# Editing a nanobody against a DUF3892 protein

The starting design is a 125-residue nanobody with no reliably modelled way of sitting on its target, a DUF3892 domain-containing protein from Eubacteriales. All structures and effects on binding here are computed, not measured.

Target sequence: MVLNMKITAVKKDSNGTITEYKLDNGTVINQEQAIQMAENHQLEGCNVGTARNGKKYIRSNADGDESNNLDQLPTF

Starting nanobody: QVQLVETGGGLVQAGGSLRLSCAASGRISSDYTMAWFRQAPGTEREFVALILEKDATIYADSVKGRFVISRDNDKNMAYLQMNSLKSEDTAIYYCGAALDFSRVNLTRRDAYDYWGQGTQVTVSS

This is the structural model for those sequences.
Amino acid sequence: MVLNMKITAVKKDSNGTITEYKLDNGTVINQEQAIQMAENHQLEGCNVGTARNGKKYIRSNADGDESNNLDQLPTF
Amino acid sequence: QVQLVETGGGLVQAGGSLRLSCAASGRISSDYTMAWFRQAPGTEREFVALILEKDATIYADSVKGRFVISRDNDKNMAYLQMNSLKSEDTAIYYCGAALDFSRVNLTRRDAYDYWGQGTQVTVSS
């Protein structure tokens, strides 16, 4: 059985943009690594969106589980 | 305390395959991160692949789709299956382990607590 990792905190730059993600085991990953993990279905409650310019980003699933909501996570 | 020993390097023709092994001394929990890095002459040691708790994996873009990292915790082994090898894959390959997950970005060399001595991979055209 493969268990998914969960994002538990985010790091933001001075503009409020998320630059890094902390996983439930304490591991810190950047945006590209998070996208790779989400595309491989290795992140709980998240998926990959594509902006109109083709740029990929991480977003919360629309499942109503607020524990997976990136906007509600603590910062580190 | 963990000691790591890499094996499986060698000379291979472009397009070929090699499987690297990393044997760990001592007990390694499935909660640690194992990684492969590589270093060509005159370059910095660069990230290749890592495997996290729950066997989640992250790869460098240059090896995605060609290399597969895995581990067998019962045998205290980590592996790197390298397929479709190119001349630019020529390097010394190092196995690393991080036992403290509160560290920074795990694609950085300084995130790893233990390193092996390396194994040479040479890809001839």

Numbering is sequential along each chain, without an antibody scheme. Residues belong to the nanobody unless marked as the target's.

## Step 1

Is T57I/I58R/F101Y likely to hurt the interaction?

Prediction: Yes, it likely does, so the starting design stays. Neither version has a dependable pose, leaving these CDR2 and CDR3 edits without a structural explanation.

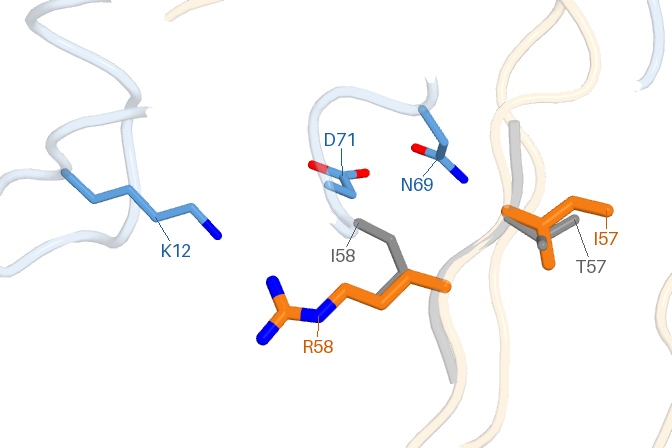
I58R and T57I near target K12, N69 and D71, with the old binder overlaid on the new pose (old side chains gray, new orange, target blue). Dashes in these pictures mark polar contacts in a single prediction; some don't hold up in repeat predictions, and the text doesn't count them.

## Step 2

What does I58N do to the interaction?

Prediction: It loosens it, and is dropped. A hydrophobic CDR2 side chain turns polar, but placement is too uncertain to identify lost contacts.

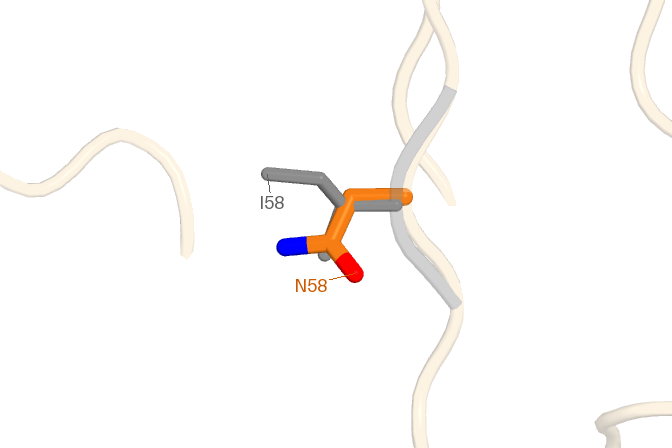
I58N, with the old binder overlaid on the new pose and no target residue nearby.

## Step 3

Can I order T107D without worrying about losing binding?

Prediction: Yes, binding should improve, making this the best design so far. A credible pose appears, with the CDR3 aspartate grazing target N30 and Q33. Those amides could suit a carboxylate, though such light contact hardly explains the gain.

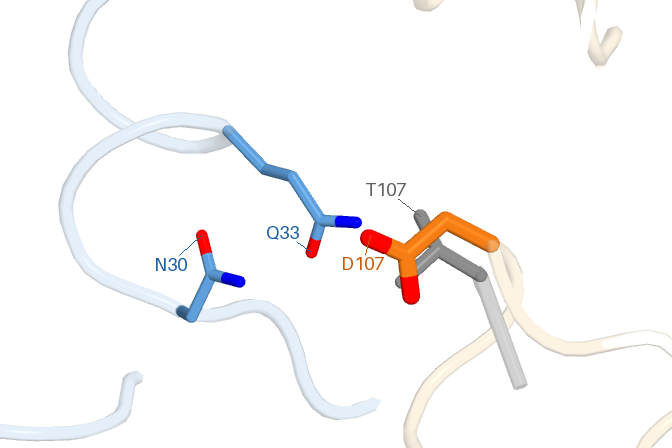
T107D beside target N30 and Q33.

## Step 4

Could you tell me whether A56E/I58Q would hurt binding?

Prediction: Yes, probably severely, and the pair is discarded. In CDR2, A56 rests against target M5 and Q42, and I58 against target helix residues Q33 and M37. The polar replacements leave no reliable pose, perhaps because they suit the methionines poorly.

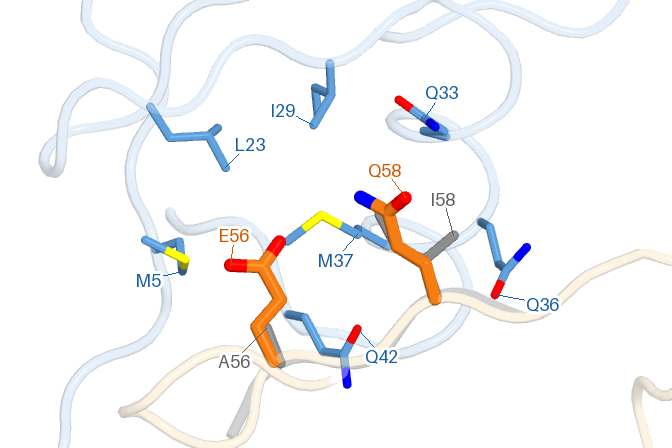
I58Q and A56E overlaid on the earlier pose, near target M5, Q33, M37 and Q42.

## Step 5

How does T57L/I58M/R103K affect the interaction?

Prediction: It loosens it greatly, and is not kept. Leucine lacks the hydroxyl of T57, which hydrogen-bonds to target Q42, while methionine puts a more flexible chain against the helix. R103 only brushes target T27 and V28. The new pose is uncertain, and no single edit can be blamed.

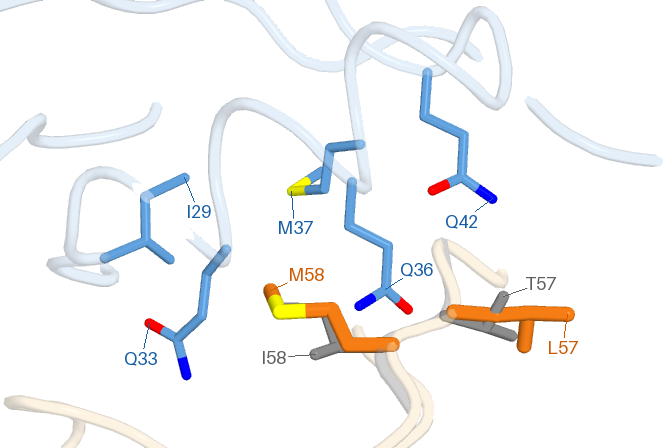
I58M and T57L with target Q33, M37 and Q42.

## Step 6

Can I order I58E/D107Q and expect to keep binding?

Prediction: No, binding likely drops sharply, so both edits are dropped. No trustworthy pose remains. Glutamate may be costly where I58 covers target Q33 and M37, though lengthening residue 107 beside target N30 could also matter.

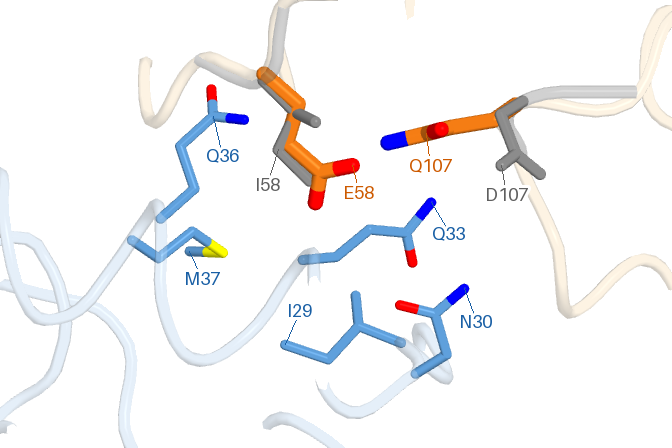
I58E and D107Q overlaid on the earlier pose, near target N30, Q33 and M37.

## Step 7

Is D55L/A56N/D107N likely to weaken binding?

Prediction: Yes, by a lot, and the step 3 design stays. D55 and D107 touch the target lightly, whereas A56 nestles against target M5 and Q42. Asparagine might crowd that spot, but the variant cannot be placed with confidence.

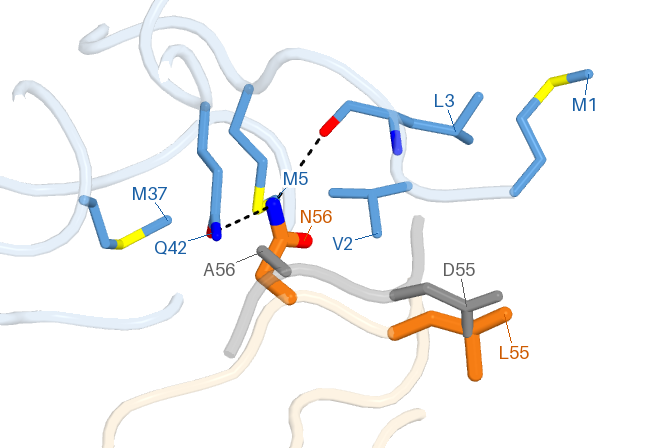
A56N and D55L with target L3, M5 and Q42.

## Step 8

What does K54R/R103L do to the interaction?

Prediction: It tightens it, and both edits carry forward. In CDR2, R54 keeps lysine's salt bridge to target D24, hydrogen bond to the target N4 backbone and packing against target L3, and also reaches target M5. In CDR3, L103 still skims target V28. Arginine's broader tip may explain the gain, though neither edit is tested alone.

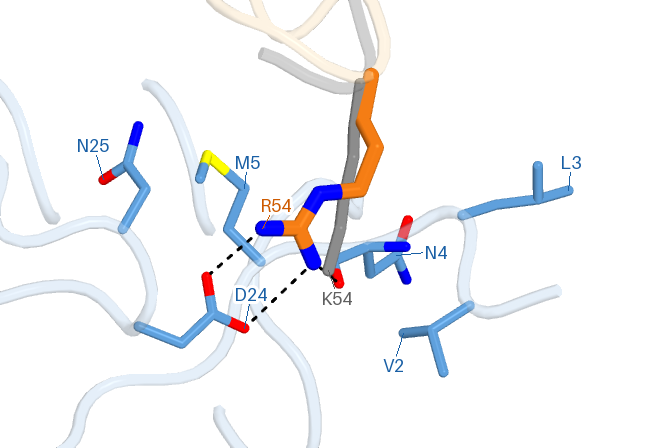
K54R among target L3, N4, M5 and D24.

## Step 9

Can I order L52M/L103R without losing binding?

Prediction: Yes, binding should improve, and this becomes the best design so far. CDR2 residue 52 keeps target M37 and trades target M5 for T27, while A56 loses target Q42. The restored R103 skims target V28 as leucine does. Flexible methionine may fit better, but the contacts do not settle it.

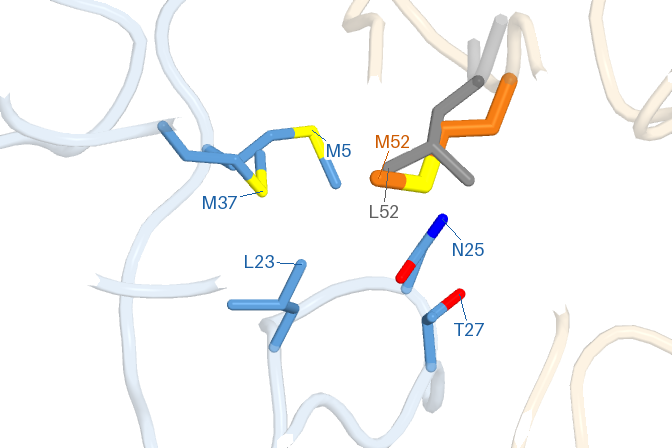
L52M among target M5, L23, T27 and M37.

## Step 10

Would Y59Q hurt the interaction?

Prediction: Yes, it likely would, so tyrosine stays. Either residue hydrogen-bonds to target Q36 through the CDR2 backbone, so the contacts leave the loss unexplained.

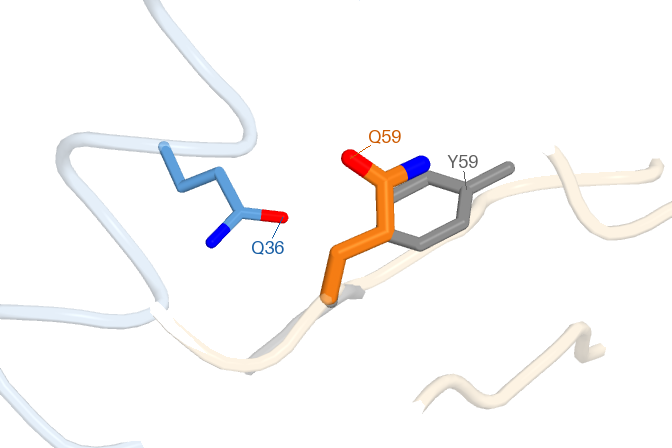
Y59Q beside target Q36.

## Step 11

What does F101K/V104S do to binding?

Prediction: Nothing notable; it holds, and the pair is not adopted. F101 has no lasting contact, whereas the K101 backbone hydrogen-bonds to target strand residue T27. S104 lies against target V28 as valine does, and M52 gains target L23. Extra contacts need not mean a better design.

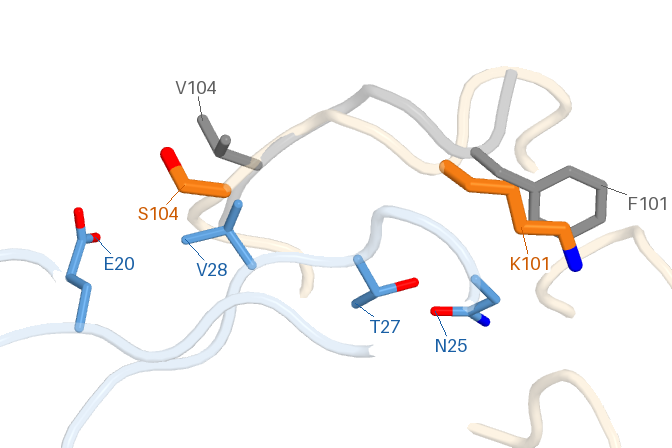
F101K and V104S near target N25, T27 and V28.

## Step 12

Can I order T57Y/I58P without risking binding?

Prediction: No, binding likely falls steeply, and the edits are discarded. The pose becomes unreliable. Bulky tyrosine may disrupt the hydrogen bonds from T57 to target Q42, while proline may distort the backbone where I58 meets the target helix.

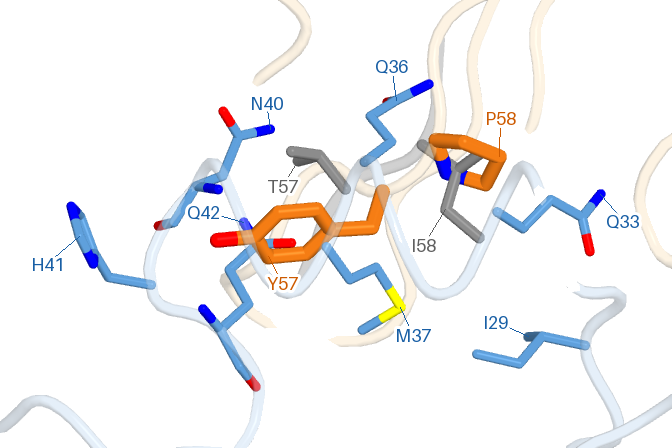
T57Y and I58P overlaid on the earlier pose, near target Q33, M37 and Q42.

## Step 13

Is F101S/D107T likely to hurt the interaction?

Prediction: No, it probably stays the same, and the step 9 design remains. Unlike F101, S101 hydrogen-bonds to the backbone of target N25 and T27. V104 and L106 gain strand contacts, but M52 loses target T27. Like aspartate, T107 hydrogen-bonds to target Q33, suggesting the charge is dispensable here.

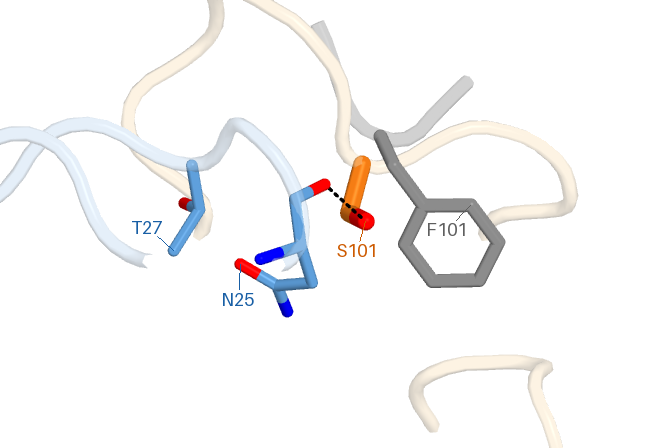
F101S beside target N25 and T27.

## Step 14

How does M52N/S102L change the interaction?

Prediction: It loosens it greatly, and is dropped. M52 presses against target T27 and M37, whereas N52 merely grazes target M5 and N25. A56 loses target M5, and T57 its backbone bond to target Q42. New packing, including L102 against target G26, apparently cannot offset the disturbance in CDR2.

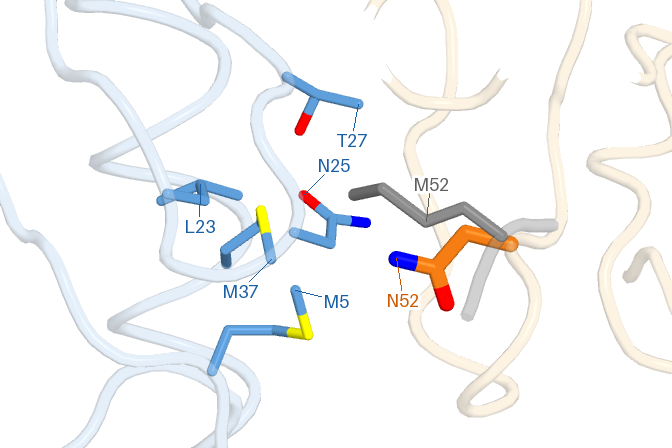
M52N among target M5, N25, T27 and M37.

## Step 15

Can I order F101K/V104S/L106I and expect to keep binding?

Prediction: Yes, binding should improve, and all three carry forward. I106 packs against target T27, which leucine only brushes. K101 and S104 lightly touch target N25 and V28 respectively, and M52 gains target L23. Since F101K/V104S alone is neutral in step 11, L106I appears decisive in this combination, perhaps because its branching fits the strand better.

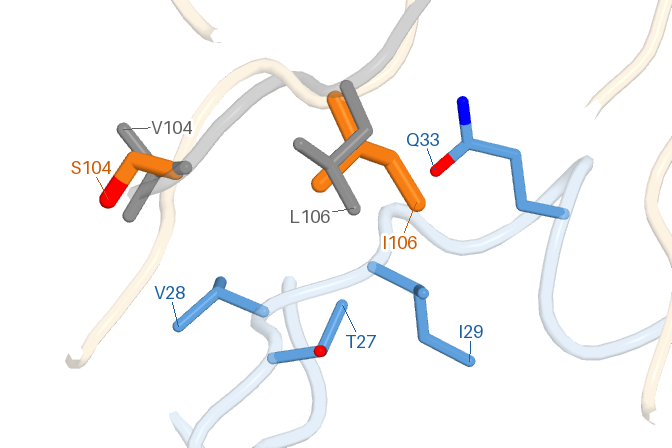
L106I and V104S near target T27, V28 and I29.

## Step 16

Would S104A hurt binding?

Prediction: No, it probably stays level, and serine is retained. Both small residues just reach target V28, so the hydroxyl seems to add little.

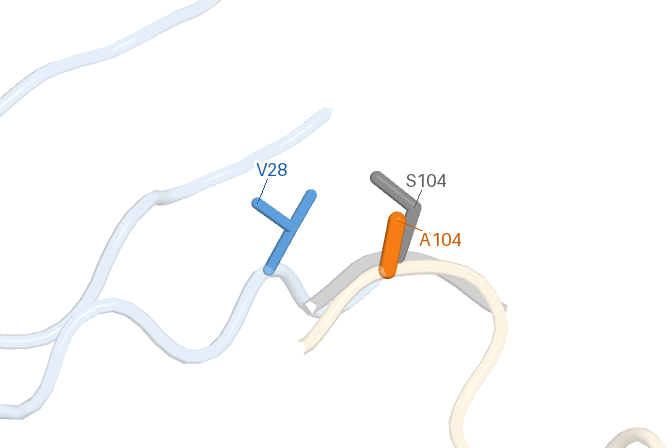
S104A beside target V28.

## Step 17

What does E53I/I58T do to the interaction?

Prediction: It loosens it severely, and is discarded. No convincing pose survives. Isoleucine cannot reproduce the hydrogen bond from E53 to target N25, and threonine offers less hydrophobic surface to target M37. Either could contribute.

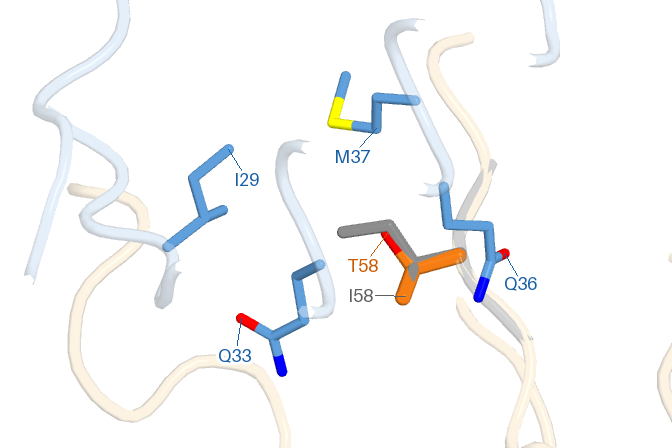
I58T overlaid on the earlier pose, near target Q33 and M37.

## Step 18

Can I order E53L/I106Q without losing binding?

Prediction: No, binding likely drops sharply, so neither edit is kept. L53 still lies against target N25 but loses the hydrogen bond, and Q106 only skims target T27. Swapping polar and hydrophobic character may mismatch both sites.

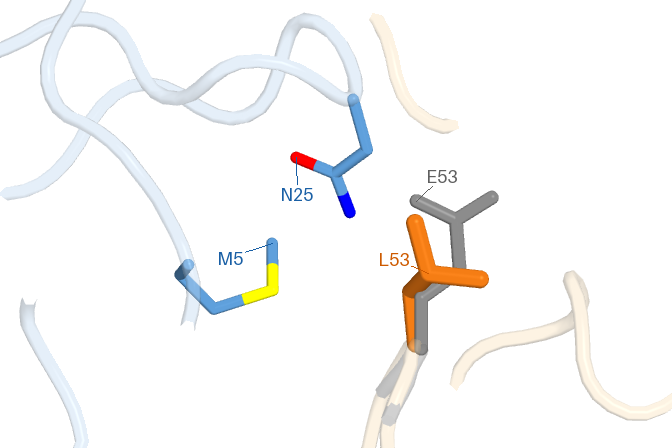
E53L near target M5 and N25.

## Step 19

Is A56E/S102N likely to hurt the interaction?

Prediction: Yes, probably badly, and the pair is dropped. A56 sits against target M5 and S102 grazes target G26, but the variant has no dependable pose. As in step 4, glutamate may be too large and charged, though it is never tested alone.

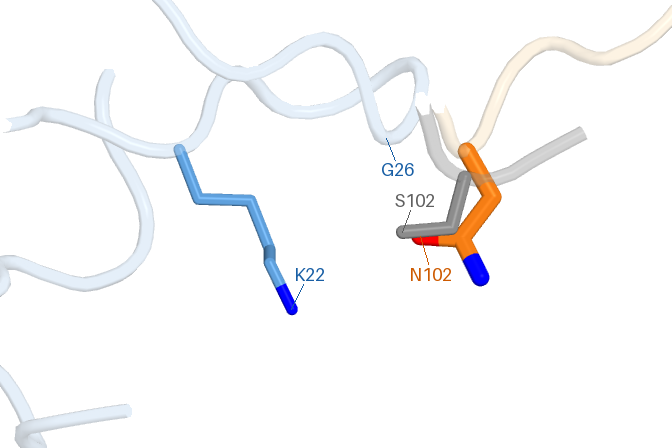
S102N overlaid on the earlier pose, near target K22 and G26.

## The final design

The step 15 design is the best overall and is predicted to bind far better than the start, with a moderately confident interface. It carries L52M/K54R/F101K/V104S/L106I/T107D.

Final sequence: QVQLVETGGGLVQAGGSLRLSCAASGRISSDYTMAWFRQAPGTEREFVALIMERDATIYADSVKGRFVISRDNDKNMAYLQMNSLKSEDTAIYYCGAALDKSRSNIDRRDAYDYWGQGTQVTVSS

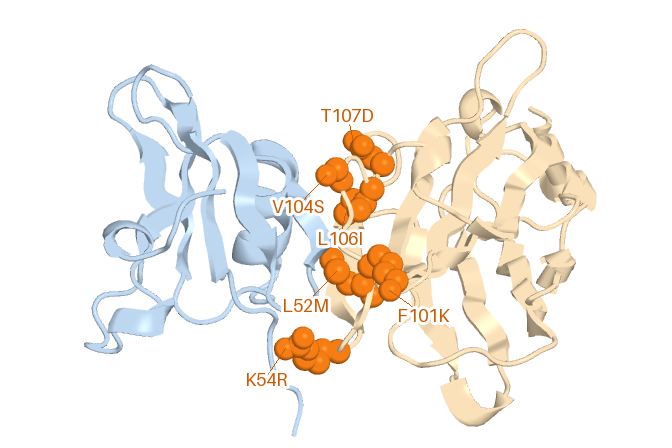
The final complex, with the target pale blue, the binder pale orange and side chains changed from the start as orange spheres.

## What does this target want from a binder?

The predictions favor a CDR2 that covers hydrophobic surface: flexible M52 against target L23, T27 and M37, small A56 against target M5, and branched I58 against target Q33 and M37. Polar partners complete the patch, with E53 bonding to target N25, T57 to target Q42, and positive R54 pairing with target D24. Tyrosine is preferred to glutamine at 59.

In CDR3, they favor isoleucine at 106 against target T27 and a short hydrogen-bonding side chain at 107 for target Q33, while the R103 backbone pairs with target V28. Positions 101 and 104 appear tolerant.

The predictions argue against replacing I58, enlarging A56, making 52 or 106 polar, or putting bulky hydrophobic residues at 53 or 57. Most of these warnings come from combined edits, so each position's share remains an inference.